# A nanobody interface on a putative Se/S carrier protein-like domain

## The arginine strand and the starting interface

The most distinctive feature of this site is an arginine on an exposed strand, a positive charge flanked by valines. It belongs to a putative Se/S carrier protein-like domain-containing protein from Thermanaerovibrio, and the binder was a nanobody. Throughout, structures and binding effects alike are inferred by computation; none was measured.

Target sequence: MAGWVYCLFESASEGMMLHRRLREVGLEHHICPSPRHLTESCGIALKMSGELVERALEAASELKLRVRVVESN

Starting nanobody sequence: EVQLQASGGGFVQPGGSLRLSCAASGSSFRDVVMGWFRQAPGKEREFVSAILLLGRGKSYYADSVKGRFTISRDNSKNTVYLQMNSLRAEDTATYYCAPVLVGIFRPGFKYWGQGTQVTVSS

Backbone model:
């Protein structure tokens, strides 16, 4: 029962830091444009299965990154 | 954007309990990390608790409330709850719900709504 989520960032540099960490640990994700109606986030997002969100957030916490996570209904 | 409604506050004696509710509506995207913040008069807003609305629902708590407060969710109703037990005078504050930025435990990019007042006094 996996939906897709977006990890959203205030800056592209924060997004790239998380991206690199997730690549290092082999957590599957994609760099993509941020959803258009989420105008307060930077233009890039990381898209991943909802099943992986907890692991991604553990990585974000280790790096002290500001990450907002959303899913489409 | 998501519209957030916090409710359930009131007057209680020290040692008492309250249960706060936060209902979300609107928006085509749903934040999956939601939580509670509080602000006492003359003080900065501070993090209280958060919950991941996916999977098993990992929960996060500020040290000052661990063991006394429990965050929970009902995804079928799009609602997050904060059960507050063993209340103390220092818990007196306006409580707000909002999306949470994990890692620094601050309110997300945007949050809306009025808070609900909790007053703990003998």
């Amino acid at each position: 029962m996996a939906g897709w989520v977006y990890c959203l960032f205030e800056s592209a540099s924060e997004g790239m830091m998380l991206h690199r960490r997730l690549r290092e640990v082999g957590l599957e994700h994609h760099i993509c444009p941020s959803p258009r109606h989420l105008t307060e986030s930077c233009g890039i997002a990381l898209k991943m299965s909802g099943e992986l969100v907890e692991r991604a957030l553990e990585a974000a916490s280790e790096l002290k990154l500001r990450v907002r996570v959303v899913e489409s209904n | 954007e998501v519209q957030l409604q916090a409710s359930g506050g009131g007057f209680v004696q020290p040692g008492g309990s309250l249960r706060l509710s936060c209902a979300a509506s609107g928006s085509s995207f749903r934040d999956v990390v939601m939580g509670w913040f509080r602000q006492a008069p003359g003080k900065e807003r501070e993090f209280v608790s958060a919950i991941l609305l996916l999977g098993r629902g990992k929960s996060y708590y500020a040290d000052s409330v661990k063991g006394r407060f429990t965050i929970s969710r009902d995804n079928s109703k799009n609602t997050v709850y904060l059960q507050m037990n063993s209340l103390r005078a220092e818990d007196t504050a306006t409580y707000y719900c909002a999306p949470v930025l994990v890692g620094i435990f601050r309110p997300g990019f945007k949050y809306w709504g009025q808070g609900t007042q909790v007053t703990v006094s003998s």

Residues are numbered sequentially along each chain, not by an antibody scheme.

The arginine is the target's Arg68. In the starting model, Asp31 in the binder's CDR1 formed a salt bridge with it. On either side of Asp31, the backbones of Arg30 and Val32 hydrogen-bonded with the backbones of target Glu71 and Val69, while Phe29 sat against His37 and Val70. CDR2 lay over a target helix, with Leu52 against Val53 and Glu54, and Lys58 against Glu54. In CDR3, Leu101 and Phe109 contacted Arg68, Val102 covered Leu57 and paired through its backbone with Val67, and Ile104 rested on Arg66.

## CDR1 and CDR3 around Arg68

In Trial 1, the V33A + L101K + G103D combination, engineered into the working design, was predicted to loosen binding to the target severely, so it was not kept. Val33 had touched Leu57 and Val69 only lightly, Leu101 had lain on Arg68, and Gly103 had skimmed Ser61, Lys64 and Leu65. The model offered no reliable placement for the mutant, so its new contacts cannot be read. One likely problem is charge: Lys101 would bring a second positive group towards Arg68.

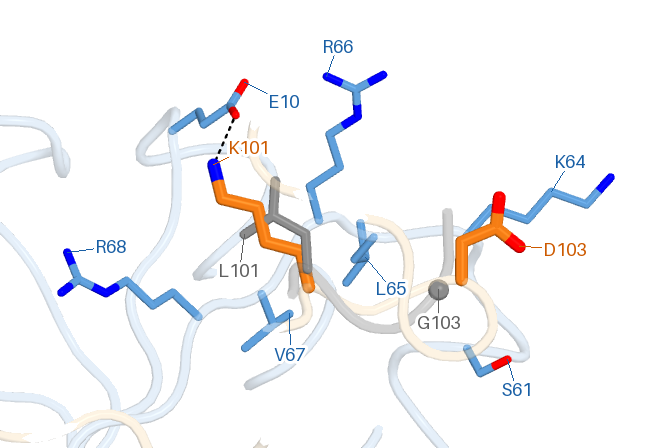
Close-up of L101K and G103D with target residues including Lys64, Arg66 and Arg68; the old side chains are gray, the new ones orange and the target's residues blue. Throughout, dashed lines are the polar contacts of just the one model drawn; the text counts only contacts that most of the models share.

In Trial 2, the F29L + D31K + L54F + L101S variant probably bound the target far worse, and the working design stood. Phe29 had contacted His37 and Val70, and Leu54, in CDR2, had lightly touched Val5, Gly50, Val53 and Glu71. No dependable pose emerged here either. D31K replaced the acidic partner of Arg68 with a like charge, a plausible source of repulsion, though four mutations arrived together.

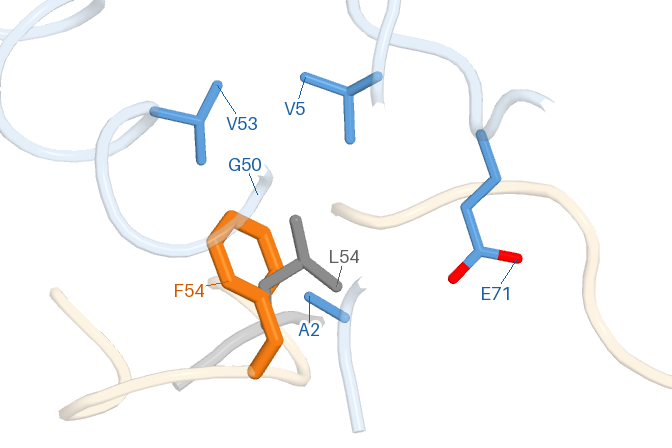
Close-up of L54F with target residues Val5, Gly50, Val53 and Glu71.

In Trial 3, relative to the working design, D31Q + G103N + F109H made the nanobody a much poorer binder by prediction, and it was set aside. Phe109 had spanned Glu10, Glu40, Ser41 and Arg68. The mutant's arrangement was again too uncertain to interpret. Gln31 is neutral and could not have kept the salt bridge with Arg68, which may have contributed; the other two mutations cannot be excluded.

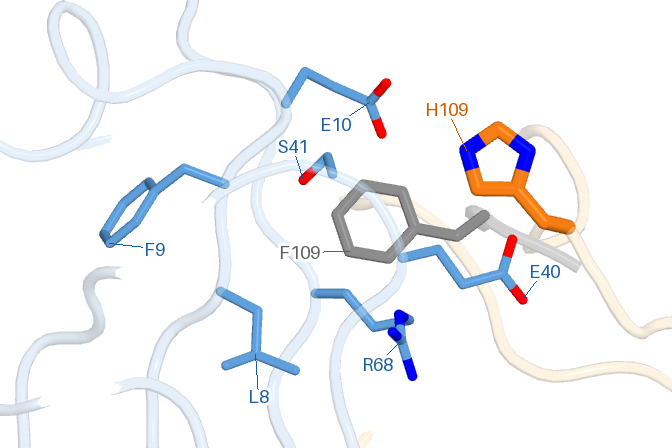
Close-up of F109H with target residues Glu10, Glu40, Ser41 and Arg68.

## The CDR1 edge and the Glu54 helix

In Trial 4, with F29Y + L53V + G108A + K110D in place, the previous working design was predicted to be outperformed as a binder, and all four mutations were carried forward. Tyr29 kept contact with Val70 and exchanged His37 for Pro35, Leu38 and Ser72. Ala108, in CDR3, rested on Arg68, which Gly108 had not. Positions 53 and 110 had no steady target contact before or after. Elsewhere, Ser28 gained backbone pairing with Asn73, and Arg30 packed against Glu71. The larger aromatic side chain at 29 may have helped, but its share was not isolated.

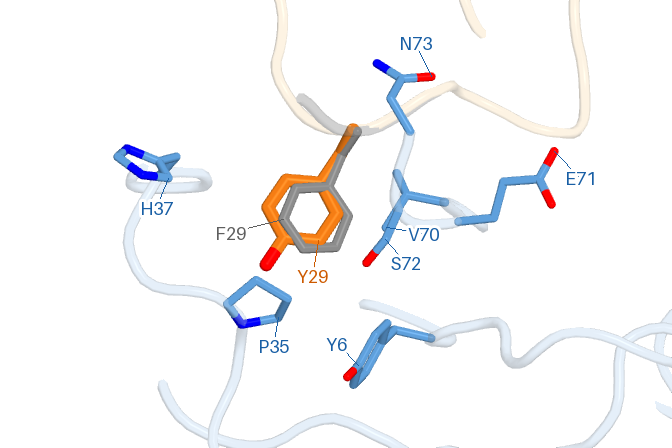
Close-up of F29Y with target residues Pro35, His37, Val70 and Ser72.

In Trial 5, predicted affinity for the S28T + L52V + K58T variant went up, and it became the working design. Thr28 kept the backbone pairing with Asn73 and added a further backbone hydrogen bond. Val52 stayed on Glu54 but traded Val53 for Leu57. Lys58 had made a salt bridge with Glu54; Thr58 instead hydrogen-bonded to it through both backbone and side chain. Leu54 now packed on Val53 and Glu71, and the Arg56 backbone bonded to Glu54, while Arg30 lost its packing on Glu71. The new hydrogen bonds plausibly made up for the lost salt bridge.

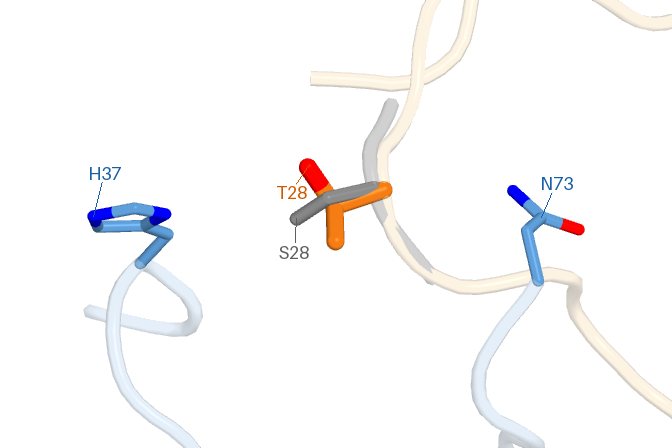
Close-up of S28T with target residues His37 and Asn73.

In Trial 6, per the model, Y29F + G55Q + F109M probably left recognition of the target about as it was, and the working design was retained. Phe29 held on to Pro35, Val70 and Ser72, gaining Tyr6 but losing Leu38 and Glu71. Gln55, in CDR2, reached Gly50, Glu51 and Glu54, where Gly55 had only grazed Glu54. Met109 gave up the Arg68 contact, and Thr58 no longer packed on Glu54. Gains and losses may have offset one another; at position 29, an aromatic ring without the hydroxyl appeared acceptable.

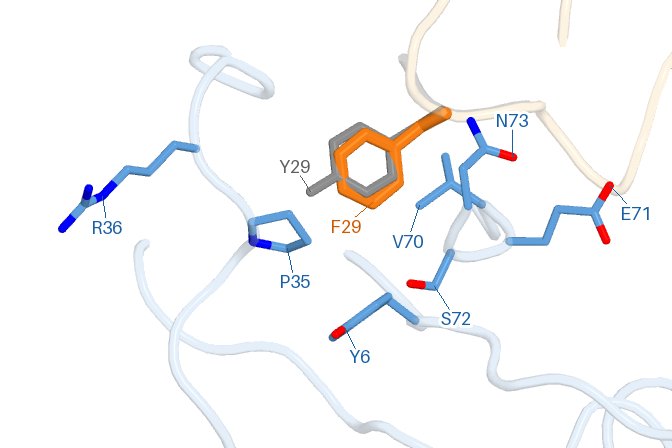
Close-up of Y29F with target residues Tyr6, Pro35, Val70 and Ser72.

## CDR2 over the helix, with its CDR1 and CDR3 neighbors

In Trial 7, engineered into the working design, the R30T + L54G + L101Q + G103S combination was predicted to loosen binding greatly, and it was dropped. Thr30 kept its backbone bond with Glu71 and added a hydrogen bond to Asn73. Ser103 packed on Lys64 and hydrogen-bonded to the backbone of Leu65. Against that, Gly54 lost Leu54's contacts with Val53 and Glu71, and Gln101 moved from Arg68 to Arg66. Lost nonpolar contact at 54 may have outweighed the added polar bonds.

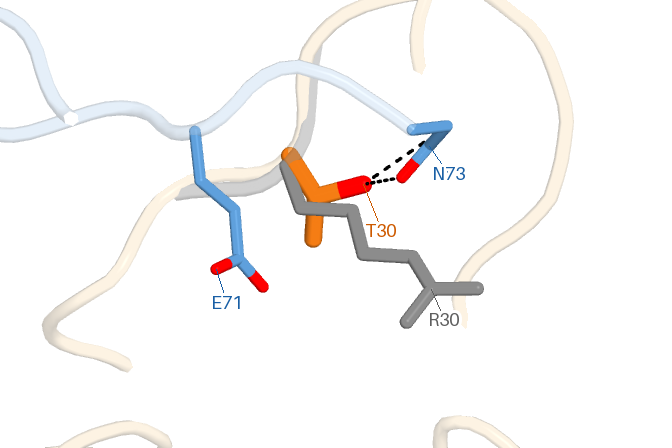
Close-up of R30T with target residues Glu71 and Asn73.

In Trial 8, the S27D + V52R + A108G variant probably bound the target far worse, leaving the working design in place. Asp27, in CDR1, preserved the backbone hydrogen bond to Asn73. Arg52 met Glu54 and Leu57 only marginally, where Val52 had packed on both, and Gly108 lost contact with Arg68. The hydrogen bonds from Gly57 and Thr58 to Glu54 also disappeared. A long, charged side chain probably suited the nonpolar surface of Leu57 poorly, and no salt bridge with Glu54 appeared in compensation.

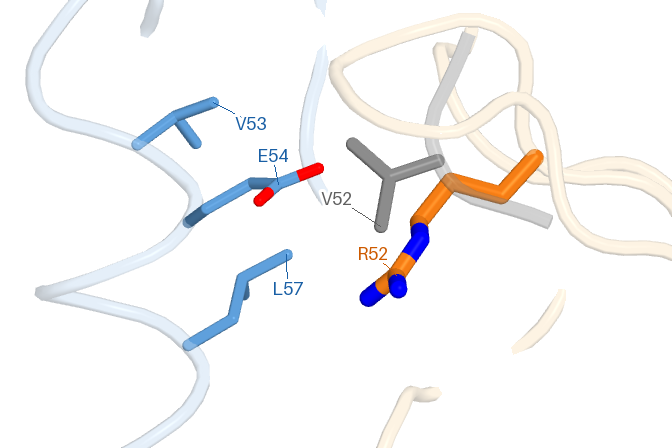
Close-up of V52R with target residues Val53, Glu54 and Leu57.

In Trial 9, relative to the working design, D31E + T58K + I104V + F109Y made an about equivalent binder by prediction, so nothing was carried forward. Glu31 retained the salt bridge with Arg68. Lys58 kept its backbone hydrogen bond to Glu54 and its packing there, without the side-chain hydrogen bond of Thr58. Val104 still covered Arg66, and Tyr109 still covered Arg68. Each replacement preserved the main character of the contact it inherited, which fits the small predicted effect.

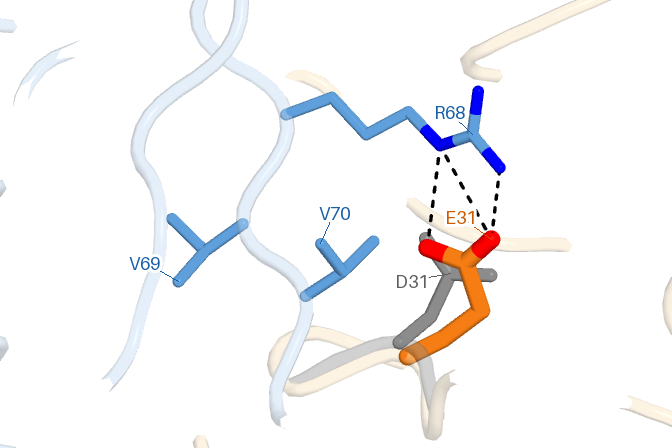
Close-up of D31E with target residues Arg68, Val69 and Val70.

In Trial 10, with V52L + R56N + V100T in place, the working design was predicted to remain the better binder, and it was kept. Leu52 still packed on Glu54 and Leu57, and Thr100, in CDR3, still brushed Val67. The changes lay elsewhere in CDR2: the backbone hydrogen bonds from positions 56 and 57 to Glu54 vanished, and Leu54 lost Val53. Weaker hydrogen bonding to the acidic Glu54 is a reasonable explanation, although no single mutation was isolated.

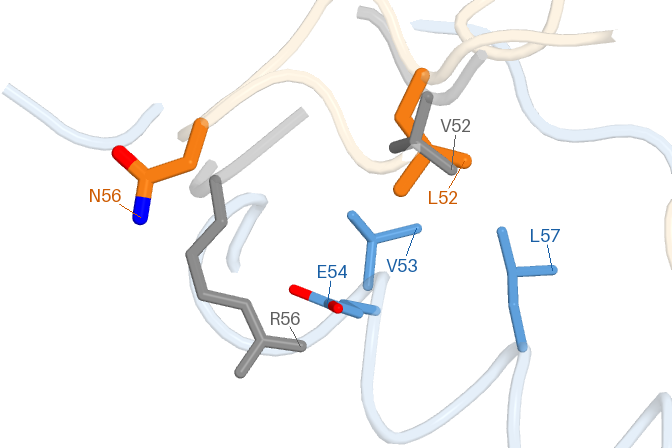
Close-up of V52L and R56N with target residues Val53, Glu54 and Leu57.

## From the Pro35 edge to the Leu57 face

In Trial 11, predicted affinity for the Y29Q + G57V + F109A variant went down, and the working design was unchanged. Gln29 only grazed His37 and Leu38, having lost Tyr29's contacts with Pro35, Val70, Glu71 and Ser72. Val57 lost the backbone bond to Glu54, and Ala109 lost Arg68. Asp110 gained a salt bridge with Arg68 but also sat near the like-charged Glu40. Thr28's backbone pairing with Asn73 was lost as well. The missing aromatic surface at 29 probably contributed.

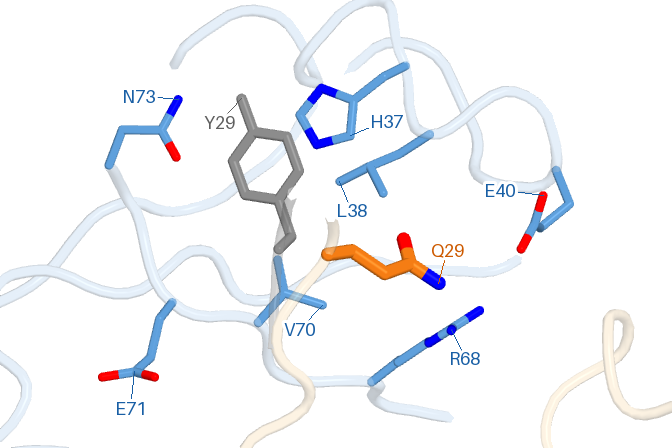
Close-up of Y29Q with target residues His37, Leu38, Val70 and Glu71.

In Trial 12, per the model, Y29N + V32R + L54Y + G103E probably impaired recognition of the target severely, and it was rejected. Arg32 kept the backbone pairing with Val69 and formed a salt bridge with Glu71, but lost Val70. Asn29 had no steady contact, Tyr54 left Val53 and Glu71 for Gly50, and Glu103 packed on Ser61, Lys64 and Leu65. Thr28 again lost its pairing with Asn73. The new salt bridge evidently did not compensate, perhaps because nonpolar contact was lost at several positions.

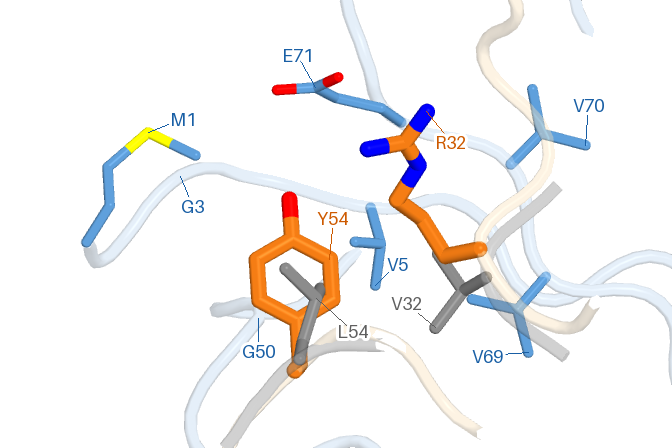
Close-up of V32R and L54Y with target residues Gly50, Val69, Val70 and Glu71.

In Trial 13, engineered into the working design, V100F + V102Y + F109A was predicted to loosen binding to the target, and the earlier sequence was kept. Phe100 touched Val67 as lightly as Val100 had. Tyr102 retained both its packing on Leu57 and its backbone pairing with Val67. Ala109 lost Arg68, and Thr58 lost its packing on Glu54. These contacts do not fully explain the result, since Met109 had lost Arg68 in Trial 6 without a clear predicted cost.

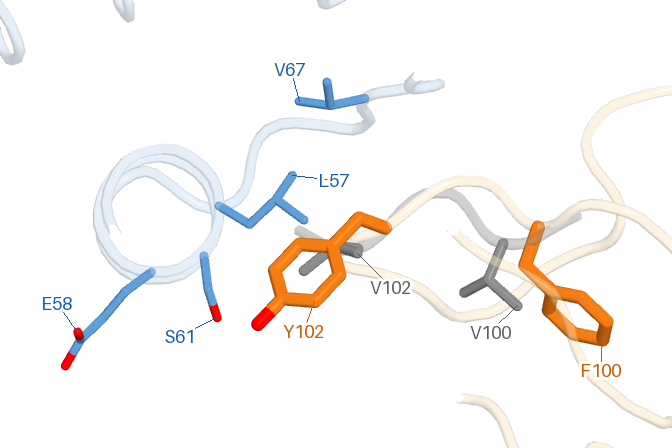
Close-up of V102Y and V100F with target residues Leu57, Ser61 and Val67.

## The CDR3 tip beside Arg66

In Trial 14, the I104T + F105L + R106E variant probably bound the target better, and it became the working design. Thr104 packed on Arg66 as Ile104 had. Leu105 lost a faint contact with Ser61, while Glu106 came lightly against Arg66, which Arg106 had not steadily touched. Replacing a positive charge with a negative one near Arg66 is a plausible benefit, but the contact changes were small and the three mutations were not separated.

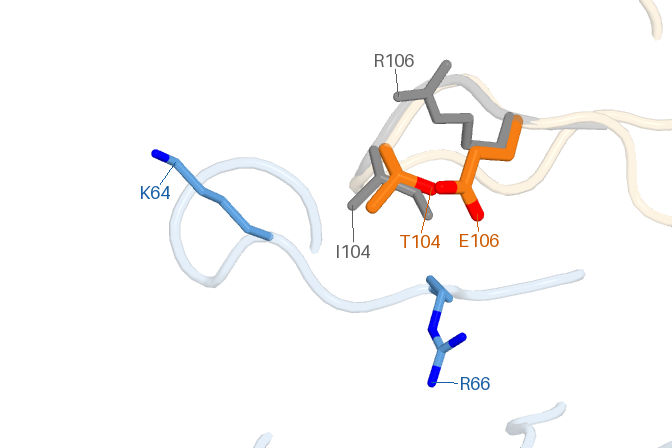
Close-up of I104T and R106E with target residues Lys64 and Arg66.

In Trial 15, relative to the working design, D31P + V53S + L101N made a poorer binder by prediction, and it was not adopted. Pro31 lost the salt bridge with Arg68 and only skimmed Val69 and Val70. Asn101 hydrogen-bonded to Glu10 and kept Arg66, but lost Leu101's contacts with Val67 and Arg68. Ser53, like Val53, made no steady contact. Loss of the acidic group opposite Arg68 probably mattered, with a possible contribution from position 101.

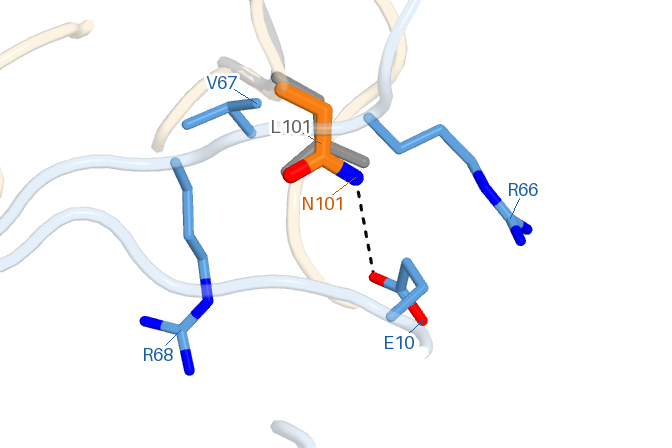
Close-up of L101N with target residues Glu10, Arg66, Val67 and Arg68.

## The Val70 strand and the Val53 helix

In Trial 16, with Y29M + L54I + A108G in place, the working design was predicted to stay the better binder, and it was retained. Met29 covered Tyr6, Pro35, Val70, Glu71 and Ser72, a generous set. Ile54 kept Val53 but exchanged Glu71 for Gly50. Gly108 lost faint contacts with Glu40 and Arg68, while Phe109 gained Glu10. The contacts alone do not account clearly for the decline.

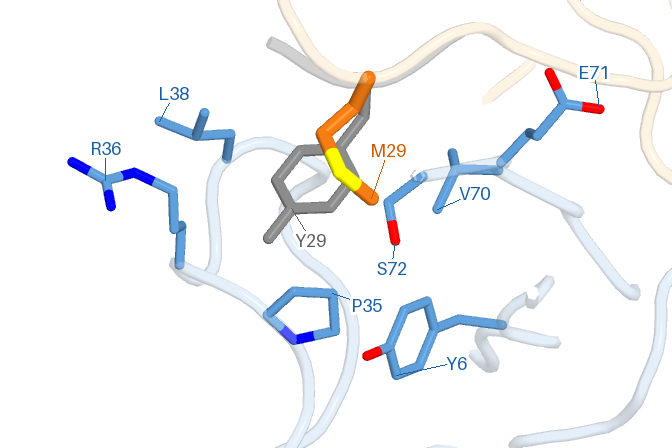
Close-up of Y29M with target residues Tyr6, Pro35, Val70 and Ser72.

In Trial 17, predicted affinity for the Y29V + V52M + V102Y variant went down sharply, and the mutations were discarded. Val29 merely brushed Val70 and Glu71, losing Pro35 and Ser72. Met52 kept Glu54 but lost Leu57, while Tyr102 preserved its predecessor's contacts. Leu54 also lost Val53, and the Arg56 backbone lost Glu54. Valine is probably too small to replace the tyrosine ring, though Met52 may share the cost.

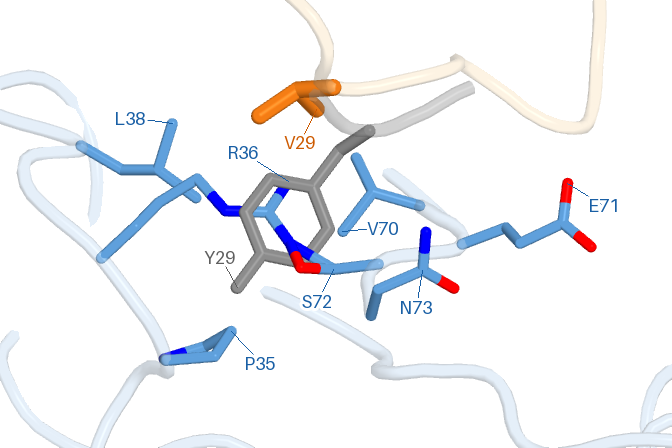
Close-up of Y29V with target residues Pro35, Val70, Glu71 and Ser72.

In Trial 18, per the model, T28Y + V32Y + L54T probably impaired recognition of the target, and the working design stood. Tyr28 packed on His37 and paired with the Asn73 backbone. Tyr32 added Val5, Val53 and a hydrogen bond to Glu71, while losing Val70. Thr54 only grazed Glu54, without Leu54's contacts with Val53 and Glu71. The smaller, more polar side chain at 54 may have cost more than the tyrosines gained.

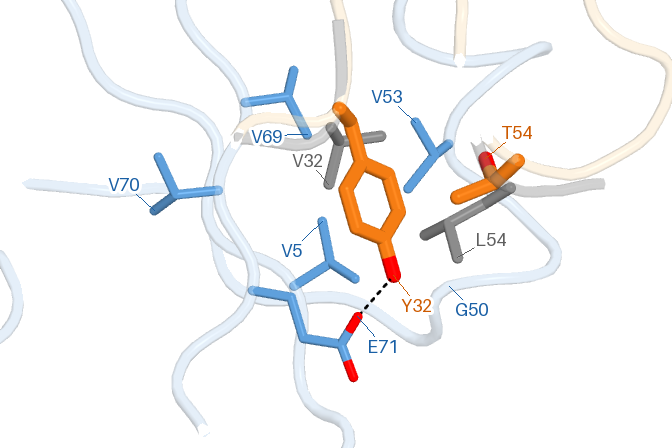
Close-up of V32Y and L54T with target residues Val5, Val53, Val69 and Glu71.

## The complete interface

The best design overall was the working design established in Trial 14, predicted to bind far better than the starting nanobody. It combined the mutations of Trials 4, 5 and 14.

Final nanobody sequence: EVQLQASGGGFVQPGGSLRLSCAASGSTYRDVVMGWFRQAPGKEREFVSAIVVLGRGTSYYADSVKGRFTISRDNSKNTVYLQMNSLRAEDTATYYCAPVLVGTLEPAFDYWGQGTQVTVSS

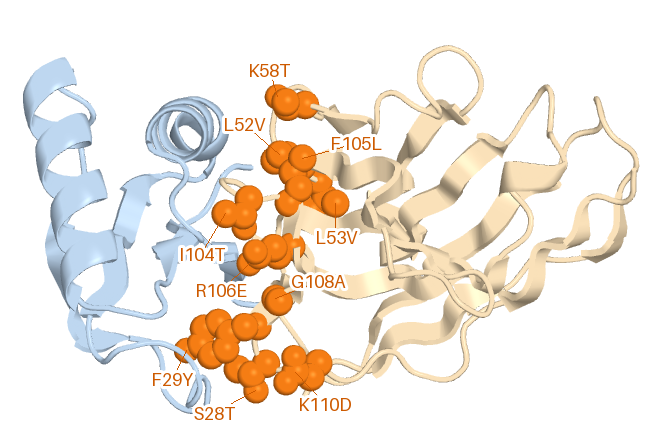
The whole final complex, with the target pale blue, the binder pale orange and the side chains that differ from the start shown as orange spheres.

## What this target wants from a binder

The predictions favor an acidic residue at binder position 31, facing Arg68. Aspartate served in the best design, and glutamate kept the salt bridge at little predicted cost. Lysine, glutamine and proline appeared only in weaker combinations.

Position 29 favors an aromatic side chain against Pro35, Val70 and Ser72. Tyrosine and phenylalanine looked similar in the later background, whereas leucine, glutamine, asparagine, methionine and valine all appeared in losing trials. Val32 is best left alone: its backbone pairing with Val69 survived substitution, but neither arginine nor tyrosine came with a gain.

Over the helix, the predictions favor valine at 52, near Glu54 and Leu57, and leucine at 54, near Val53 and Glu71. Every replacement tried at 54 accompanied a decline, though never alone. Threonine at 58 suits Glu54, and lysine seemed tolerable. The backbone hydrogen bonds from Arg56 and Gly57 to Glu54 also appear worth protecting.

In CDR3, leucine at 101 and valine at 102 cover Arg68 and Leu57, respectively. Position 104 accepts a small side chain beside Arg66, and a broad one at 109 is a sensible default, although methionine there was tolerated. Gly103 merits caution, since each substitution fell in a strongly losing combination.

The main things to avoid are positive charge facing Arg68, polar or shrunken side chains where nonpolar contact is needed, and the assumption that an extra hydrogen bond or salt bridge will pay for lost packing. Because mutations were tested in groups, these remain predicted preferences, best checked one position at a time.